The target is the restriction endonuclease subunit S from Streptococcus suis, possibly a single domain of it.

Target sequence: MREICEFRNGINYEKSETGDTLSKIVNVRNISNSSTFVTTHDLDSITLDRRRIESYLVTDRTILITRSGIPGATRIVSDIPVNTIYSGFIIGATVANLNLFYYVFYHLKNIEMLMSNQSAGTIMKNISQTTLSEIRIVIPNKEIQKVFSNEVRSLLDVIENNLKQNQELTQLRDWLLPMLMNGQVKVEE

Starting binder, a minibinder of 63 residues: HRDRDRDRDDRRRQRELRERAREALSILRKLALSVDGDDREVFNAIIDAVARDFWEIIDDAAS

The predicted pose of the binder on its target:
Amino acid sequence: MREICEFRNGINYEKSETGDTLSKIVNVRNISNSSTFVTTHDLDSITLDRRRIESYLVTDRTILITRSGIPGATRIVSDIPVNTIYSGFIIGATVANLNLFYYVFYHLKNIEMLMSNQSAGTIMKNISQTTLSEIRIVIPNKEIQKVFSNEVRSLLDVIENNLKQNQELTQLRDWLLPMLMNGQVKVEE
Amino acid sequence: HRDRDRDRDDRRRQRELRERAREALSILRKLALSVDGDDREVFNAIIDAVARDFWEIIDDAAS
Repeated sequence: MREICEFRNGINYEKSETGDTLSKIVNVRNISNSSTFVTTHDLDSITLDRRRIESYLVTDRTILITRSGIPGATRIVSDIPVNTIYSGFIIGATVANLNLFYYVFYHLKNIEMLMSNQSAGTIMKNISQTTLSEIRIVIPNKEIQKVFSNEVRSLLDVIENNLKQNQELTQLRDWLLPMLMNGQVKVEE
Repeated sequence: HRDRDRDRDDRRRQRELRERAREALSILRKLALSVDGDDREVFNAIIDAVARDFWEIIDDAAS
């Protein structure tokens, strides 16, 4: 893992801290309330100086792993809000090779599942940059990497698009339904 | 009327998502046959993690 990922603990800041850049921050709560994708609609906002946040920016190469709450909980962020960062209780794993991003992600998801299964014992006793860096992973050849990445990304994109469309249709129906019912009630004359 | 139409659309979307997931997983399982010996079992374990996550996401969307 050390050879394919860079690991970084998230930002530590004081509540009284201010700055010039509005940021969204992923907290352990946002990871605990999700399974694959971090829920981004309720991210906390914090204002910090730009130079404070630059090393903690979430990108499309970032996997988030908790150190606390549910240790080893592994998530990604879709539709990343501008200037999204992560808490010091979270480790960011940056995967430079996008053809390995989902392969690494699901390797870590499998470890998360094994850790939650107490009867299987603890594969990893604690979560740190060191313990994550020392995880073994078998790297397939470049052709296999590309096919794996394309199939997983394509499926996740389809799932995500269907979920967004369903949410939008539900919101439209909820907006329209009171208007239609009010019109129907007024027909008695 | 509207509850019935929503339920029918949801069931259709669920079937389509599950069909697409089965196709992707079939491609990944065939891909694993290109992986040598002992490494194939490791690769298949990662595909198992993909499958578990896809079914969980799709099942949650149905709730």

Both the structures and the effects described here were computed, the effects from scores of the modelled interface, and nothing was measured at the bench.

The opening round tried I46V/F54L on the binder's second helix. Ile46 sat against the target's Tyr103, Tyr106, His107 and Phe148, while Phe54 lay across Val152, Leu155 and Leu156. The pair made next to no difference in the prediction, and the starting design remained the running best. Val46 kept all four of its neighbors, but Leu54 held on only to Leu155. The smaller, non-aromatic side chain probably covers less of that greasy patch, though the calculation registered no clear cost.

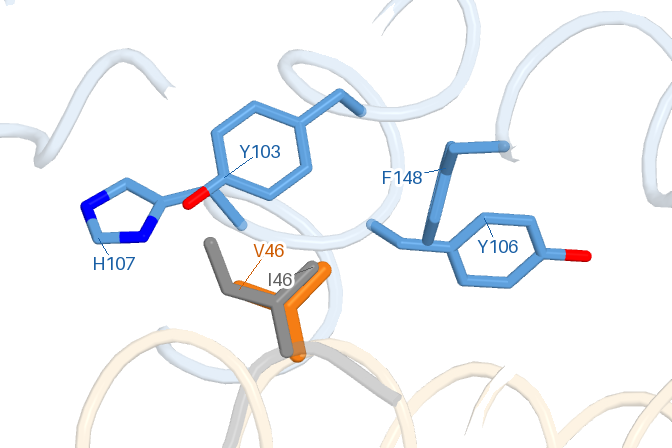
I46V on the binder, with target residues Tyr103, Tyr106, His107 and Phe148 in blue, the old side chain in gray and the new one in orange. Here and below, any dashes link polar atoms that lie close in one sampled model; the text follows the consensus of the predictions, so the two can differ.

Next came R2Y/V42I. Arg2, near the start of the binder's first helix, had no lasting contact with the target; Val42, on the second helix, rested against the target's Val138. The calculation put this version level with the running best, which stayed in place. Tyr2 found no lasting partner either, and Ile42 still met Val138. One nonpolar side chain had replaced another there, which may be why so little changed.

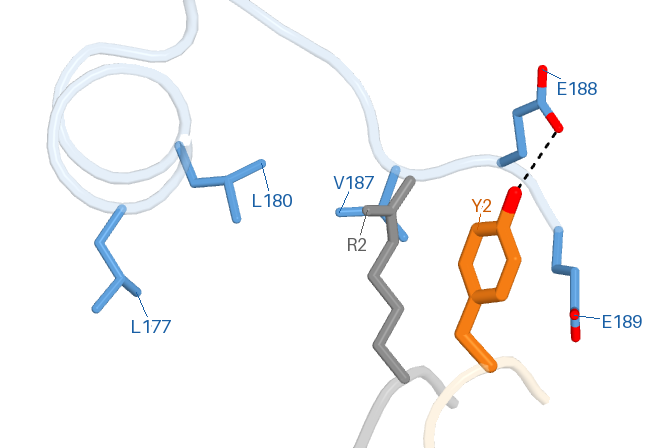
R2Y on the binder, shown with target residues Leu177, Leu180, Val187, Glu188 and Glu189.

D53I/I58K changed two positions on the second helix. Asp53 hydrogen-bonded to the target's Thr36 and Tyr106 and also lay against both, whereas Ile58 only brushed Ile159. The double mutant was strongly disfavored by the calculation and was dropped. The model could no longer place the binder with confidence, so there are no new contacts to interpret. Isoleucine cannot replace aspartate's side-chain hydrogen bonds, and lysine brings a charge close to a nonpolar residue; either change could have contributed.

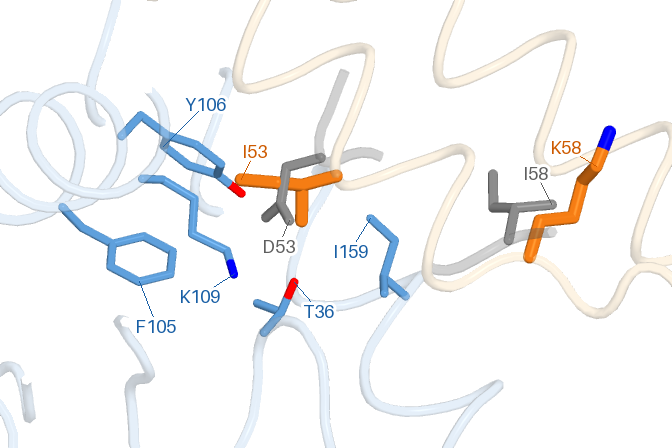
D53I and I58K on the binder, with target residues Thr36, Phe105, Tyr106, Lys109 and Ile159.

The first helix was the subject of R6Y/A24L. Arg6 sat near the target's Arg173, two like charges close together, and Ala24 touched Leu155. This version came out behind in the prediction, and the running best was unchanged. Tyr6 made no lasting contact, so removing the like charge brought no visible gain. Leu24 touched both Glu151 and Leu155, yet neighboring binder residues Ala21, Leu28 and Leu31 each lost a contact. The larger leucine may have disturbed the packing around it, but the two mutations were not tested apart.

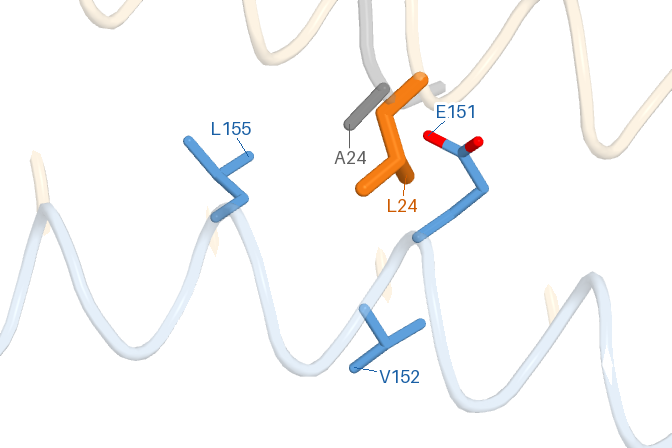
A24L on the binder's first helix, with target residues Glu151, Val152 and Leu155.

Four mutations arrived together in D10I/L17R/L28I/A61Q. Asp10 grazed the target's Asn166; Leu17 was packed among Val158, Ile159 and Asn162; Leu28 lay on Phe148 and Glu151; and Ala61, near the end of the second helix, just reached Leu163. The combination was predicted to impair binding severely, and none of it was kept. The whole binder shifted in the model. Arg17 gained a hydrogen bond to Gln165 but lost its contacts with Ile159 and Asn162, Ile10 made only faint contact with Gln165 and Leu169, Ile28 kept both of its neighbors, and Gln61 had no lasting contact. Putting a charged side chain where a nonpolar one had been packed is a plausible cost, though the blame cannot be divided.

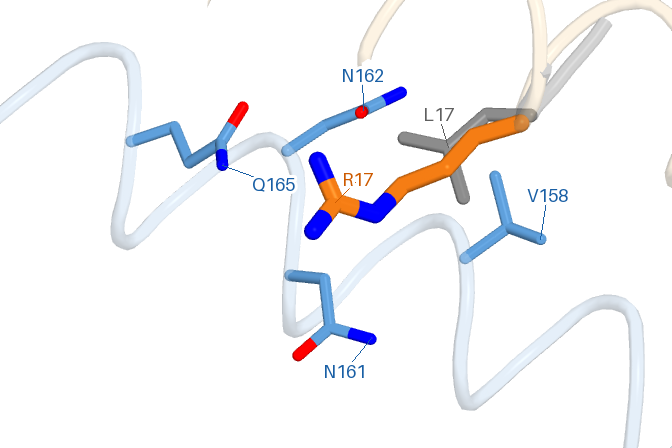
L17R, with the old binder laid onto the new pose and target residues Val158, Asn161, Asn162 and Gln165 shown.

R2Y returned in R2Y/D10Q/R20M/L28Y. As before, Arg2 had no lasting contact, Asp10 skimmed Asn166, and Leu28 covered Phe148 and Glu151. Arg20 was busier: it formed a salt bridge with the target's Glu151, hydrogen-bonded to Ser154 and lay along Leu155. The set fell far behind the running best in the prediction and went no further. With no trustworthy placement of the binder, the new contacts are unknown. Methionine has no charge with which to pair with Glu151, which may be part of the loss.

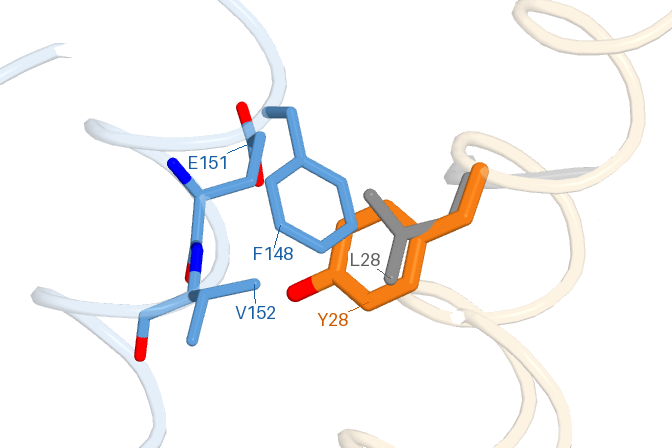
L28Y on the binder, with target residues Phe148, Glu151 and Val152.

L31T/F43S struck two nonpolar positions, one on each helix. Leu31 was nestled against the target's Ile144, Val147 and Phe148, and Phe43 against Tyr103, Pro140, Ile144 and Phe148. The pair was predicted to diminish binding drastically, so the running best stood. Again the model gave no dependable pose. Both replacements are smaller and more polar, a poor match for this largely nonpolar surface, although the round does not show which mattered more.

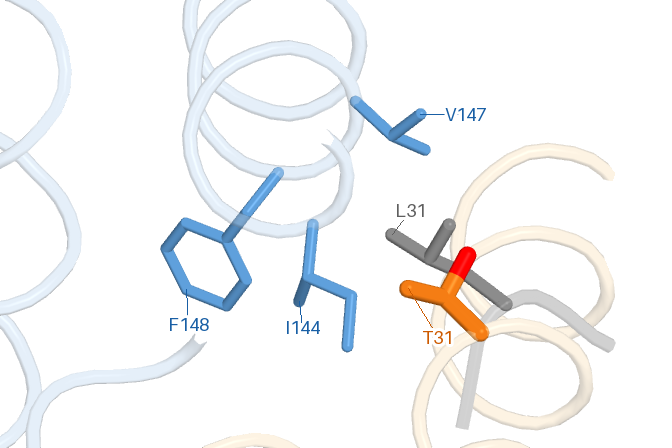
L31T on the binder, with target residues Ile144, Val147 and Phe148.

In R6H/R20Q/V50M/D53L, Arg6 was the residue near Arg173, Arg20 the one paired with Glu151, and Asp53 the one bonded to Thr36 and Tyr106. Val50, on the second helix, fitted against the target's Tyr106, Phe148 and Val152. The calculation disfavored the combination heavily, and it was discarded. The binder's position could not be modelled reliably. Glutamine lacks arginine's charge and leucine cannot form aspartate's side-chain hydrogen bonds, so lost polar contacts are one likely factor among four changes.

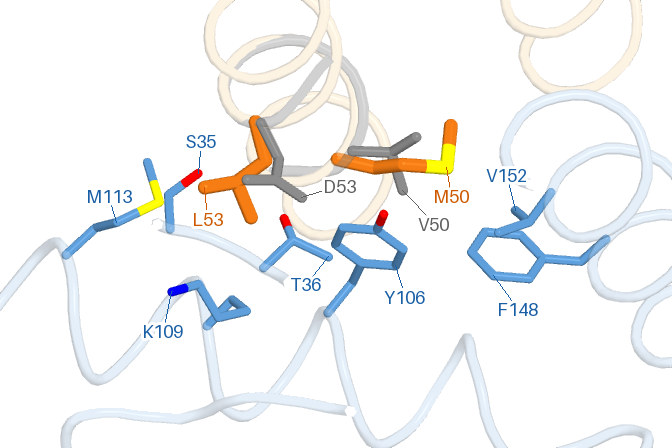
V50M and D53L on the binder, with target residues Ser35, Thr36, Tyr106, Lys109, Met113, Phe148 and Val152.

R20W/L28M/D39E/I57M altered Arg20 and Leu28, whose contacts are described above, along with Asp39, which touched the target's Val138, and Ile57, which touched Thr36. It came out far behind in the prediction, leaving the running best as it was. Trp20 met only Val158. Met28 kept its neighbors and added Val152, Glu39 stayed on Val138, and Met57 swapped Thr36 for Phe37, Leu156 and Ile159. Extra nonpolar contacts did not rescue the design; losing the charge pairing with Glu151 may help explain why.

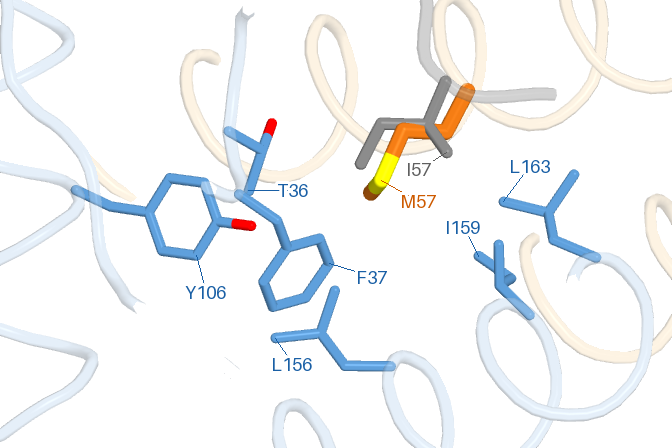
I57M on the binder, with target residues Thr36, Phe37, Tyr106, Leu156, Ile159 and Leu163.

The mutations in L31I/V42A/A49D/I58F were spread over both helices. Leu31 and Val42 had the nonpolar contacts already described, Ala49 sat close to Tyr106 and Asn110, and Ile58 merely brushed Ile159. The group was predicted to impair binding by a wide margin and was not carried forward. Ile31 lost Ile144, Ala42 and Phe58 had no lasting contacts, and Asp49 was left with only weak ones. A charged aspartate in place of a small alanine is a reasonable suspect, but not an isolated one.

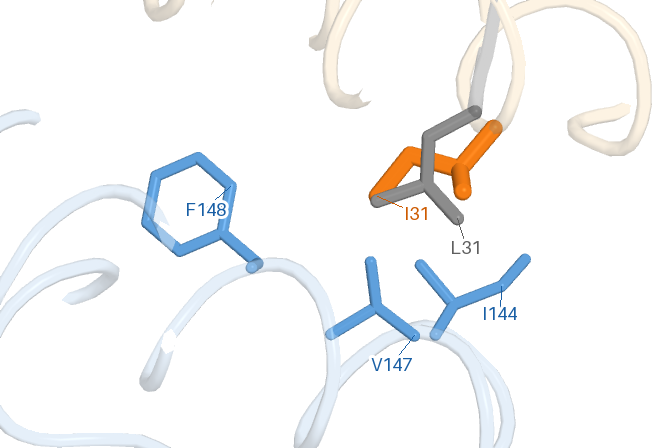
L31I on the binder, with target residues Ile144, Val147 and Phe148.

L28I/D39N was a smaller step. Leu28 lay against Phe148 and Glu151, and Asp39 against Val138. The prediction placed the pair behind the running best, which held. Both new residues kept the old ones' contacts, while binder residues Phe43 and Ile46 lost touch with Phe148 and Arg13 lost its hydrogen bond to Asn166. The direct contacts do not explain the result; the cost, if real, appears to lie in the surroundings.

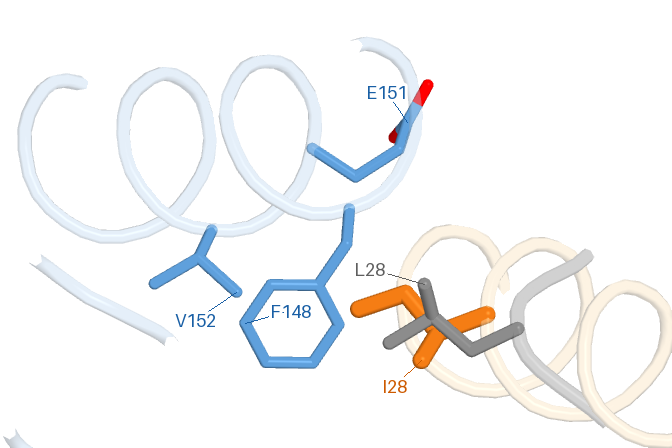
L28I on the binder, with target residues Phe148, Glu151 and Val152.

V35F/F43L/R52N/A61F reached from the loop between the helices to the end of the second. Val35 scarcely touched Ile144, Phe43 filled the space by Tyr103, Pro140, Ile144 and Phe148, Arg52 hydrogen-bonded to Asn110 and lay on Met113, and Ala61 grazed Leu163. The calculation disfavored the set by a large margin, and it was set aside. Phe35 now met Pro140 and Ile144, and Phe61 met Asn162 and Asn166, with a hydrogen bond from its backbone to Asn166. But Leu43 kept only Tyr103, and Asn52 lost its bond to Asn110. The smaller, non-aromatic Leu43 probably left some of the nonpolar surface uncovered.

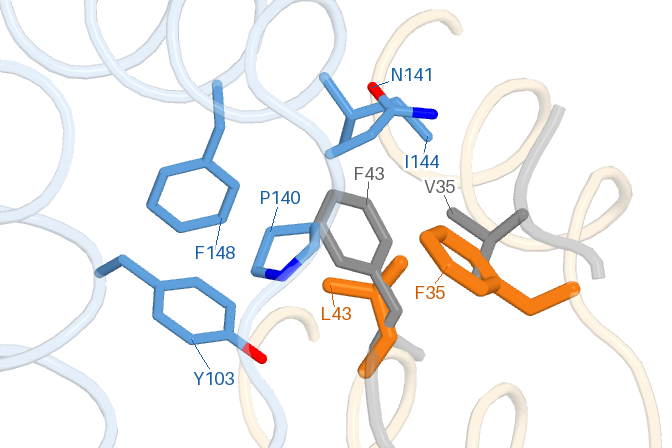
V35F and F43L on the binder, with target residues Tyr103, Pro140, Asn141, Ile144 and Phe148.

A24V/I27R worked on the first helix beside the target's Glu151. Ala24 touched Leu155, and Ile27 lay against Glu151 itself. The pair is favored by the calculation, so both mutations were carried forward in a new running best. Arg27 stayed on Glu151 and added a salt bridge to it, while Val24 moved its contact from Leu155 to Glu151. Opposite charges suit each other here, which makes Arg27 the likelier source of the gain, though Val24 was not tested alone.

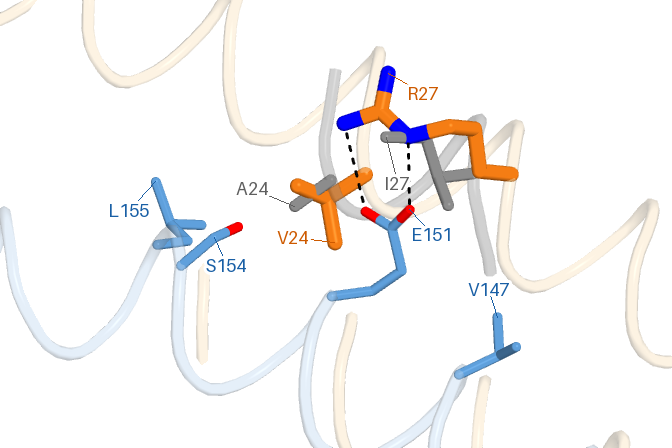
A24V and I27R on the binder, with target residues Val147, Glu151, Ser154 and Leu155.

From this new base came D38G/V42A, at the start of the second helix. Asp38 had no lasting contact, and Val42 rested on Val138. The prediction could not separate this version from its parent, and the running best was kept. Gly38 also touched nothing for long, and Ala42 still met Val138, so this edge of the interface seems undemanding.

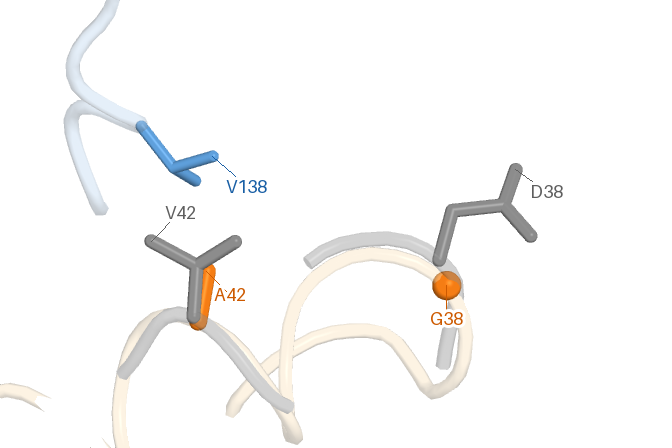
D38G and V42A on the binder, with target residue Val138.

S34Q/D53N/I57L/A61I covered four positions. Ser34, at the end of the first helix, grazed Ile144; Asp53 had its hydrogen bonds to Thr36 and Tyr106; Ile57 now touched Thr36 and Ile159; and Ala61 brushed Leu163 and Asn166. The set comes out ahead in the prediction, and all four mutations joined the running best. Gln34 settled on Ile144, Asn53 kept both hydrogen bonds, Leu57 added Phe37, and Ile61 packed on Asn162 and Leu163, with its backbone hydrogen-bonding to Asn166. The added contacts plausibly help, but the round cannot rank them.

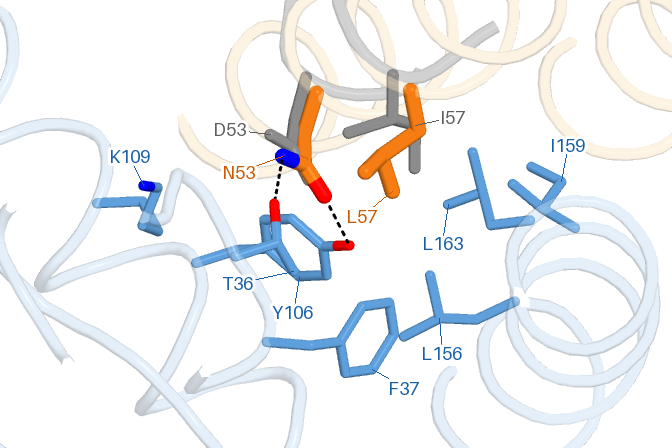
D53N and I57L on the binder, with target residues Thr36, Phe37, Tyr106, Lys109, Leu156, Ile159 and Leu163.

Q34N/I46L/L57I/I58V then modified that design. Gln34 lay on Ile144; Ile46 on Tyr103, His107 and Phe148; Leu57 on Thr36, Phe37 and Ile159; and Ile58 on Ile159. The combination was predicted to diminish binding greatly, and the running best survived. Leu46 regained Tyr106, but Asn34 barely reached Ile144, Ile57 lost Phe37 and Val58 lost its lasting contact. The shorter side chains at 34 and 58 probably reach less of the target.

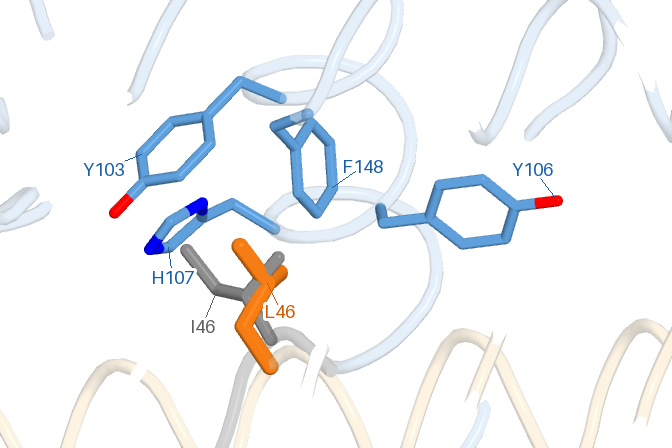
I46L on the binder, with target residues Tyr103, Tyr106, His107 and Phe148.

The best design overall is therefore the one carrying A24V/I27R and S34Q/D53N/I57L/A61I, and it is predicted to improve binding over the start.

Final binder: HRDRDRDRDDRRRQRELRERAREVLSRLRKLALQVDGDDREVFNAIIDAVARNFWELIDDIAS

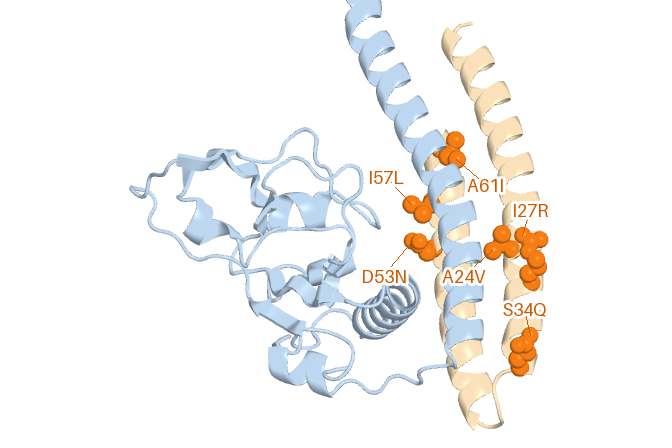
The whole final complex, with the target in pale blue, the binder in pale orange and the side chains that differ from the start as orange spheres.

What the predictions favor is a binder that covers a nonpolar surface and meets its few polar points precisely. Leu28, Leu31, Phe43, Ile46, Val50 and Phe54 carry the nonpolar core, over target residues such as Tyr103, Ile144, Phe148 and Leu155. Large nonpolar side chains suit it, with an aromatic one at 43. Swaps to small or polar residues at 31 and 43 appeared only in versions that fared much worse, and even near-relatives of Leu28 brought no gain. Position 46 accepted valine, while leucine there was tried only in a losing group.

Around that core, Glu151 favors positive charge: Arg27 came in with a gain, and every version that replaced Arg20 fell well behind. Position 53 needs a side chain that can hydrogen-bond to Thr36 and Tyr106. Asparagine and aspartate both do so, whereas isoleucine and leucine featured only in heavy losses. Leucine at 57 and isoleucine at 61 look useful at the far end, though they arrived together. Position 42 is forgiving among nonpolar residues. The things to avoid are charge at packed positions such as 17 and 49, and nonpolar replacements for the polar residues at 20 and 53. Most of these mutations were tested in groups, so these are leanings rather than rules.